# Designing a nanobody against a bacterial HipA-domain protein

The starting design is a 114-residue nanobody with no reliably predicted position on its target, a bacterial HipA N-terminal subdomain 1 domain-containing protein.

Starting binder: DVQLQESGGGLVQAGGSLRLSCAASGSLSSYFYTGWWRQAPGKEREFVARIFFDGDTQLADSVKGRFTISIDSAENTLALQMNRLKPEDTAVYYCFAQGRFEYWGQGTQVTVSS

Target: MKQAGIFVNDVFCGILTEDEEGFHFAYDKSYLERKDAAPVSPTMPLTQRQYDKEMMFPVFDGLIPEGWLLDIASSSWKINPRDRMSLLMACCKDCIGNISVKPMSHE

The two are predicted to dock like this:
Amino acid sequence: MKQAGIFVNDVFCGILTEDEEGFHFAYDKSYLERKDAAPVSPTMPLTQRQYDKEMMFPVFDGLIPEGWLLDIASSSWKINPRDRMSLLMACCKDCIGNISVKPMSHE
Amino acid sequence: DVQLQESGGGLVQAGGSLRLSCAASGSLSSYFYTGWWRQAPGKEREFVARIFFDGDTQLADSVKGRFTISIDSAENTLALQMNRLKPEDTAVYYCFAQGRFEYWGQGTQVTVSS
Repeated sequence: MKQAGIFVNDVFCGILTEDEEGFHFAYDKSYLERKDAAPVSPTMPLTQRQYDKEMMFPVFDGLIPEGWLLDIASSSWKINPRDRMSLLMACCKDCIGNISVKPMSHE
Repeated sequence: DVQLQESGGGLVQAGGSLRLSCAASGSLSSYFYTGWWRQAPGKEREFVARIFFDGDTQLADSVKGRFTISIDSAENTLALQMNRLKPEDTAVYYCFAQGRFEYWGQGTQVTVSS
């Protein structure tokens, strides 16, 4: 199981989880209380707190570098390019736009 | 199942202090964050304070400078130190842990008299 905190404009937004059943995103309860809260994606509105998919959510997958940058990242970190969660956690601490990622190690 | 049990609630005069504790049956350090929420009569439950697995803390604006949150790893307890209490702080206080699932305590009543 891998987990990461998702921040929108430096505000803690929710938790992204990968496990045996796929990918799960849940908005944090305190984020939903904010009057200025924006959804992380138009396809993931605040009217639904929990989202589940078999594959990485497009909004987070789009943060991962592409092309020659992905080739360099996967070679340097020896991460399978298909392991989108590990790439996101390794590459996206200061991500494109207003979203950032804080990985959690579970030992 | 994780069990969370609050203690330390009670009646206190305005300006006083209380310390809430939350004992957990599982390790508190295994959650993404642990914290406190409260619910006043006739209001929705609201965020008070939390502490993340890496030690970072967040407090609601209404309690900043008055409340302090901490974890005692040796005792496996979450604590909320509440100073300079106001009647507006009167509520049931719930311990909360966020892992893969959400875990709630039963709540402890805090009443601040003027």

All structures and binding outcomes here are computed rather than measured. Numbering runs sequentially along each chain, without an antibody scheme. Each variant is made from the incumbent, the best design so far.

## Variant 1

Is the variant with Y to R at position 33 and F to V at position 52 worse at binding than the incumbent? Yes, it is predicted to be worse. These CDR1 and CDR2 substitutions remove aromatic rings, but neither design docks convincingly, so contacts cannot explain the loss.

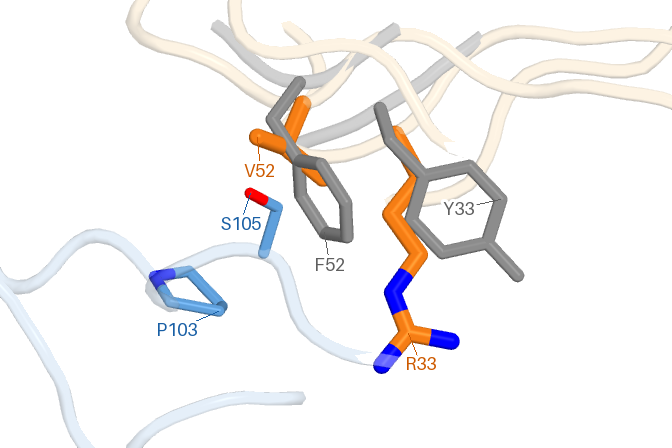
Y to R at 33 and F to V at 52, with the old binder laid onto the new pose, old side chains gray, new ones orange and target P103 and S105 blue. These views use one predicted model apiece and draw its polar contacts as dashes; the text follows the consensus of the predictions, so the two can differ.

## Variant 2

Does F to W at position 32 weaken or strengthen the association? It weakens it, according to the prediction. The CDR1 ring grows larger, but the binder's placement stays too uncertain to say why that hurts.

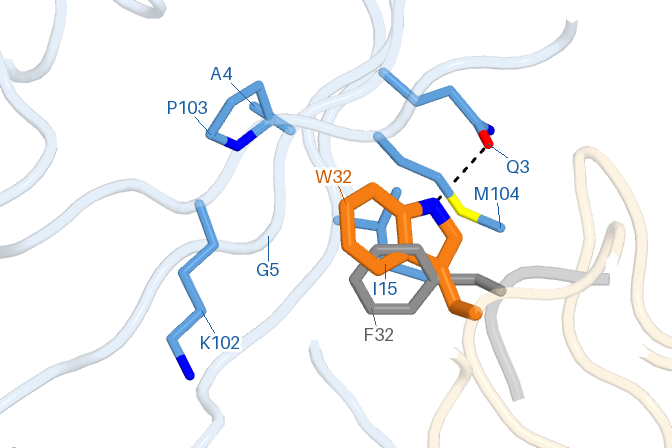
F to W at 32, with target residues including A4, G5, I15 and K102.

## Variant 3

How would Q to E at position 58 and E to D at position 102 change the interaction? They are predicted to strengthen it, and this variant becomes the incumbent.

A well-defined pose now emerges. In CDR3, D102 forms salt bridges with target K29 and R49, while E58 in CDR2 makes no lasting contact. The shorter acid may meet this basic patch better, although a paired change cannot establish that alone.

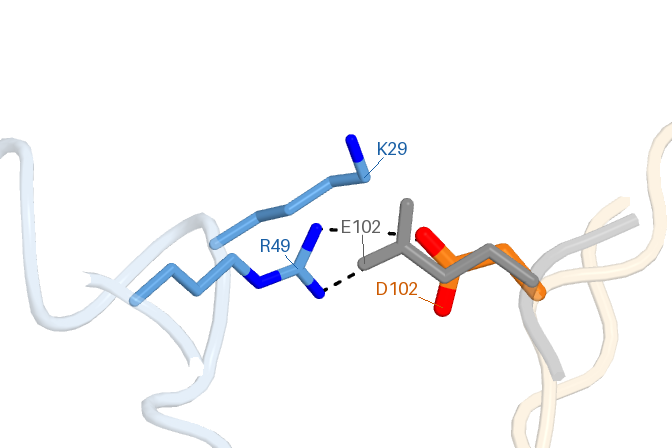
E to D at 102, with target K29 and R49.

## Variant 4

Is R to H at position 50 with F to Q at position 52 an upgrade? No, it is a large predicted downgrade.

In the incumbent's CDR2, R50 forms a salt bridge with target D28 and a hydrogen bond with target S30, while F52 rests against target F12. The variant has no dependable pose. Histidine, shorter and mostly neutral, probably replaces arginine poorly, but either substitution could contribute.

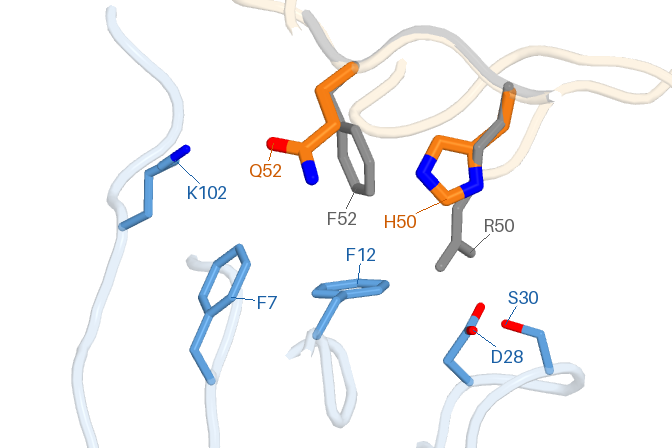
R to H at 50 and F to Q at 52, laid onto the earlier pose, with target F7, F12, D28, S30 and K102.

## Variant 5

Might the variant with Y to E at position 31 and R to K at position 50 bind more poorly? Yes, much poorer binding is expected.

Binder Y31 in CDR1 only grazes target M104, whereas R50 engages target D28 and S30. After the substitutions, the pose becomes uncertain. Lysine keeps the charge with different geometry, and glutamate puts an acid in place of a ring; their effects cannot be separated here.

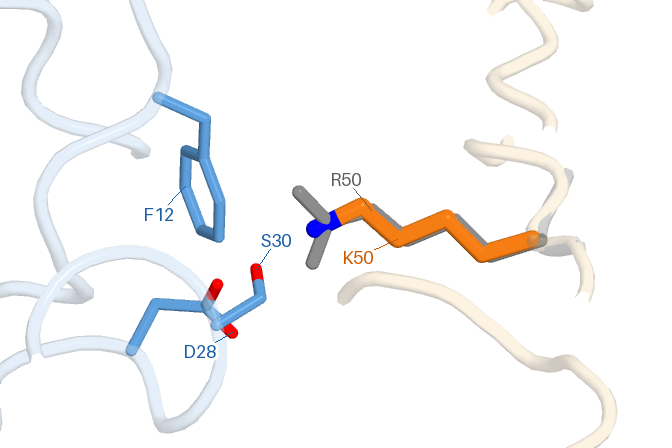
R to K at 50, laid onto the earlier pose, with target F12, D28 and S30.

## Variant 6

Does E to Q at position 58 weaken binding? No, predicted binding looks unaffected, and the incumbent keeps E58.

Neither side chain holds a steady contact, although binder R100 gains a salt bridge with target E21. Because this reversal leaves D102 as the only change from the start, it points to that aspartate as the source of the gain in variant 3.

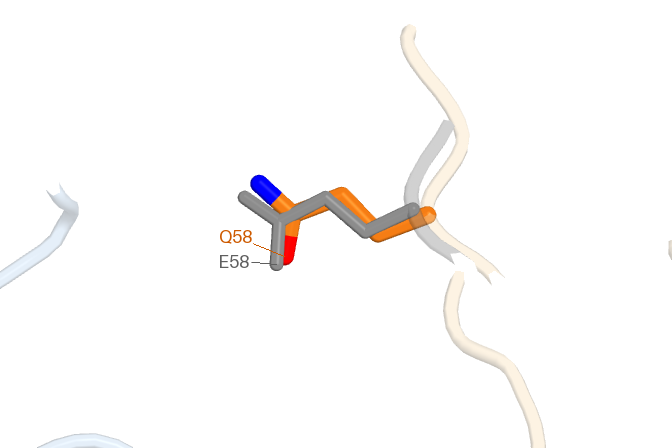
E to Q at 58, with no target residue near enough to draw.

## Variant 7

Is the variant with F to W at position 53 worse than the incumbent? Yes, its computed binding is worse. F53 in CDR2 lies against target K102 and M104, and with tryptophan the binder loses its clear placement. The larger ring may fit those side chains poorly.

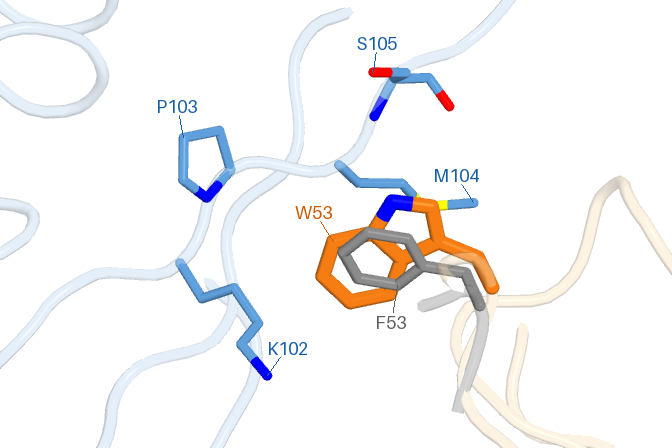
F to W at 53, with target K102, P103, M104 and S105.

## Variant 8

Do F to W at position 32 and R to T at position 100 weaken or strengthen the association? They weaken the modelled association.

Binder F32 nestles against target A4, G5, F12 and I15. In CDR3, R100 forms a salt bridge with target D19 and leans on target H24. Threonine cannot supply that charge, and the variant docks unreliably. Both substitutions may cost something, since W32 alone also fares worse in variant 2.

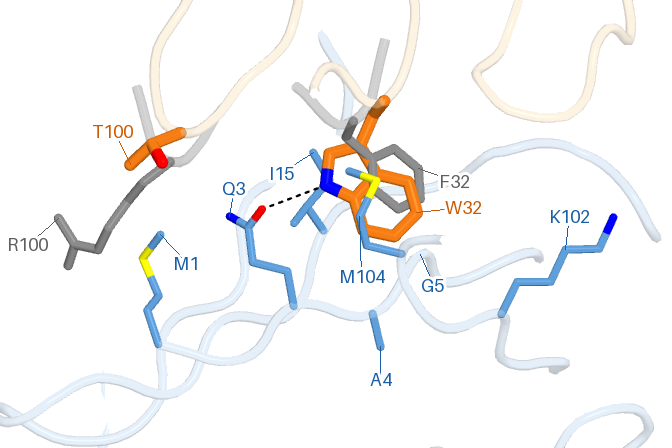
F to W at 32 and R to T at 100, with target residues including Q3, A4, G5 and I15.

## Variant 9

How would S to N at position 30 change the interaction? The prediction suggests little change, so the incumbent stays. Binder S30 in CDR1 just brushes target M104, and asparagine brushes both M104 and H106. Such glancing contact apparently adds little.

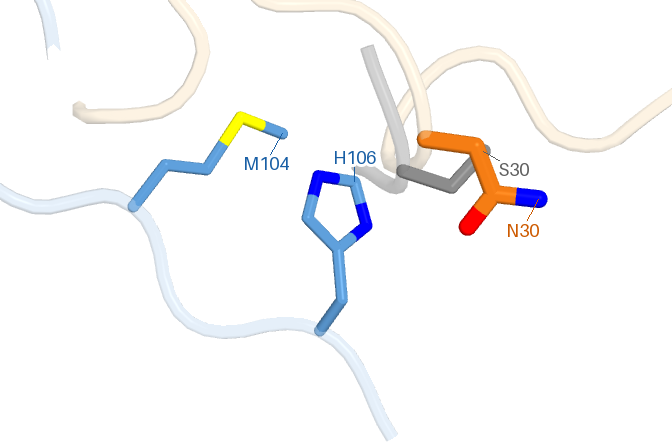
S to N at 30, with target M104 and H106.

## Variant 10

Is F to E at position 32 an upgrade? No, it is a steep downgrade in predicted binding. Phenylalanine covers the nonpolar patch of target A4, G5, F12 and I15, while glutamate leaves no trustworthy pose. Burying a charge there would be costly. Together with the tryptophan result, this suggests that both shape and hydrophobicity matter.

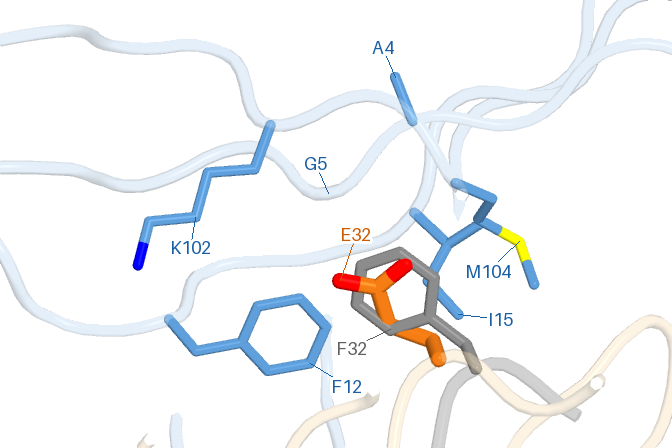
F to E at 32, with target residues including A4, G5, F12 and I15.

## Variant 11

Might S to K at position 30 be expected to give poorer binding? No, better binding is predicted, and K30 joins the incumbent.

Like serine, lysine only skims target M104. Elsewhere, the binder's framework residue W37 gains packing against target S30 and E33. A small shift in seating may be responsible, as the lysine's own contacts do not explain the gain.

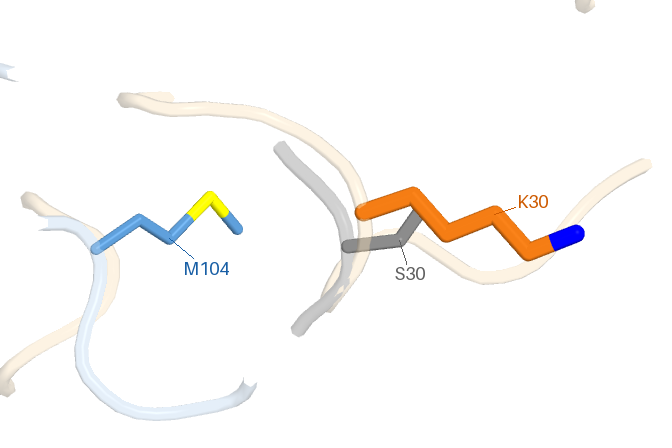
S to K at 30, with target M104.

## Variant 12

Does R to K at position 50 weaken binding? Yes, in the prediction it does. Lysine keeps both the salt bridge with target D28 and the hydrogen bond with target S30, so no lost contact accounts for this. Arginine's broad, flat guanidinium group may simply fit better.

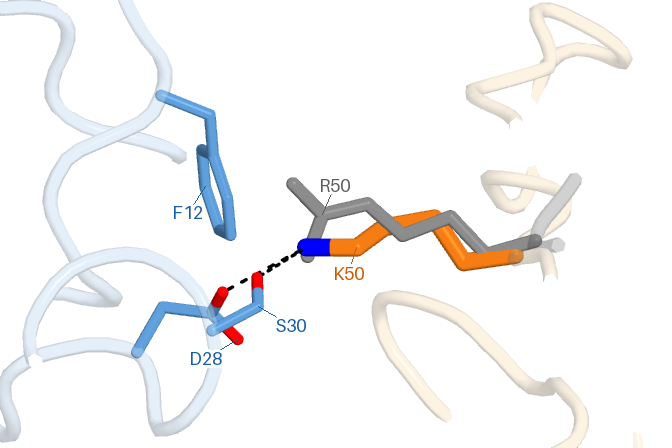
R to K at 50, with target F12, D28 and S30.

## Variant 13

Is the variant with F to D at position 52 worse at binding? No, it is predicted to be far better, and it becomes the incumbent.

Position 52 trades packing against target F12 for a salt bridge with target K102. Binder F32 also gains contact with that lysine, and Q98 gains a hydrogen bond to target D28. Lost are the hydrogen bonds from Y33 to target D28 and from R50 to target S30, along with W104's packing against target K29. Pairing with the lysine, and the accompanying rearrangement, appear to outweigh those losses.

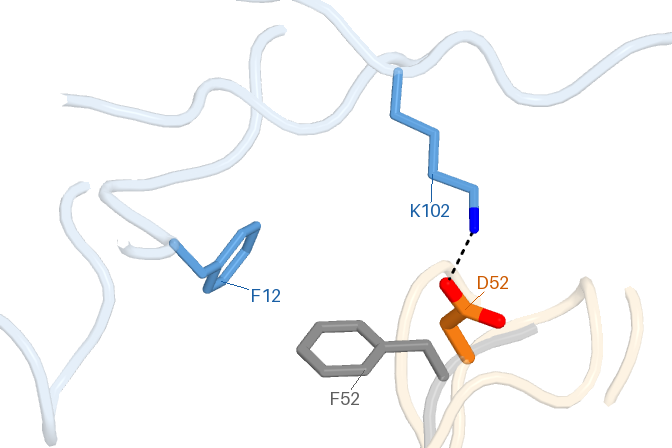
F to D at 52, with target F12 and K102.

## Variant 14

Does Y to F at position 31 weaken or strengthen the association? It is predicted to do neither, so Y31 stays. Either ring makes only fleeting contact with target M104, suggesting that the hydroxyl matters little. Binder R100 loses its salt bridge with target E21 at no evident cost.

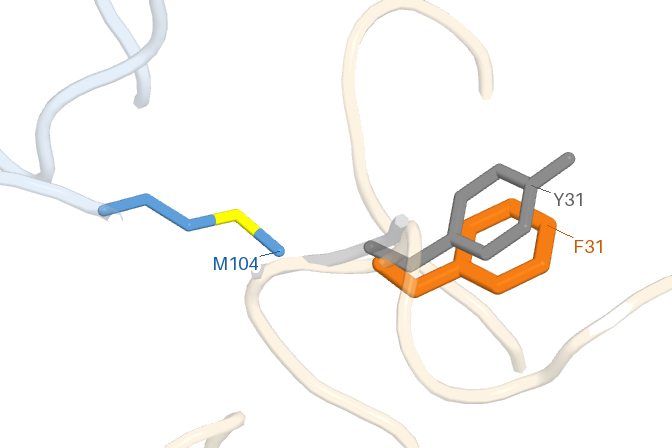
Y to F at 31, with target M104.

## Variant 15

How would Q to Y at position 98 and R to Y at position 100 change the interaction? They are expected to weaken it greatly.

In CDR3, Q98 touches target I15 and hydrogen-bonds to target D28. Y98 instead presses against target F12, I15 and D28 and hydrogen-bonds to the backbone of target Y27. Y100 keeps arginine's packing against target T17 and H24, but loses the hydrogen bond to that histidine and the salt bridges with target D19 and E21. Binder F32 also parts from target A4, and W37 from target K29. The added aromatic packing seems not to repay these losses, though neither substitution is isolated.

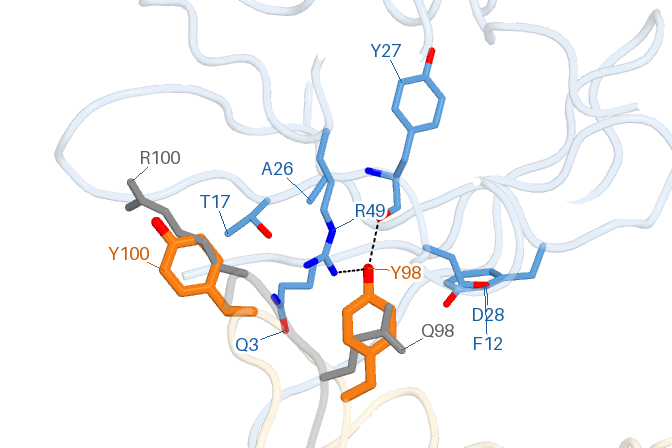
Q to Y at 98 and R to Y at 100, with target residues including F12, T17, Y27 and D28.

## Variant 16

Is F to H at position 53 with Q to E at position 98 an upgrade? No, it is a major computed downgrade.

The incumbent's F53 lies along target K102, P103 and M104, and its Q98 hydrogen-bonds to target D28. The variant cannot be placed with confidence. Histidine is more polar than phenylalanine, and glutamate could repel the target's aspartate, so either or both may be responsible.

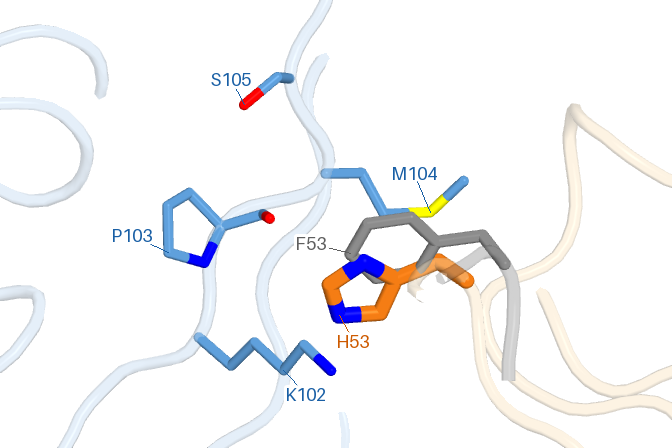
F to H at 53, laid onto the earlier pose, with target K102, P103 and M104.

## Variant 17

Does R to Q at position 100 weaken binding? Yes, predicted binding falls. Glutamine still rests against target T17 and H24, but gives up the hydrogen bond to that histidine and the salt bridges with target D19 and E21. This suggests that arginine's charged tip adds something that packing cannot.

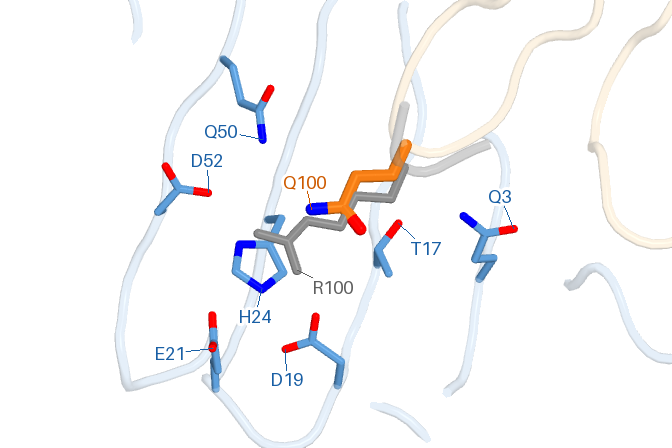
R to Q at 100, with target residues including T17, D19, E21 and H24.

## The final design

The best design is variant 13, with a confidently modelled interface and far better predicted binding than the start. It carries S to K at position 30, F to D at position 52, Q to E at position 58 and E to D at position 102.

Final binder: DVQLQESGGGLVQAGGSLRLSCAASGSLSKYFYTGWWRQAPGKEREFVARIDFDGDTELADSVKGRFTISIDSAENTLALQMNRLKPEDTAVYYCFAQGRFDYWGQGTQVTVSS

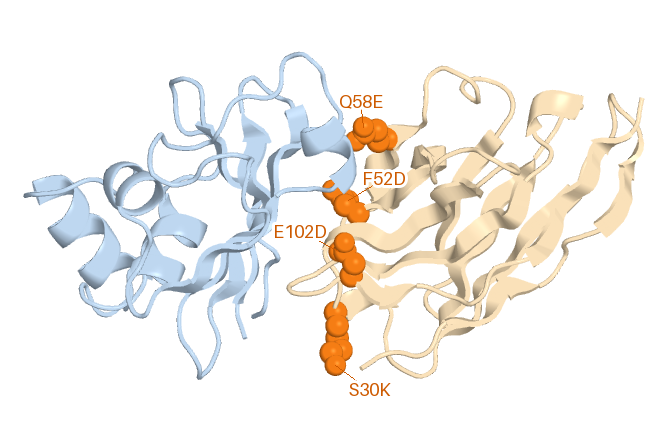
The final complex, with the target pale blue, the binder pale orange and side chains that differ from the start as orange spheres.

## What this target wants

The predictions favor aromatic packing combined with matched charges. Phenylalanine suits binder position 32, over target A4, G5, F12 and I15, and position 53, along target K102 to M104. Binder Y33 and W37 add further packing, though neither is tested alone.

Aspartate is favored at position 52, where it joins binder D54 and D56 around target K102, and at position 102, opposite target R49. Arginine is favored at position 50, facing target D28, and at position 100, facing target D19 and E21. Neutral Q98 supplies a hydrogen bond to target D28. Lysine helps at position 30 for unclear reasons, while positions 31 and 58 tolerate conservative changes.

The predictions argue against tryptophan at 32 or 53, an acid at 32, and removing the charge at 100. At position 50, even lysine falls short of arginine.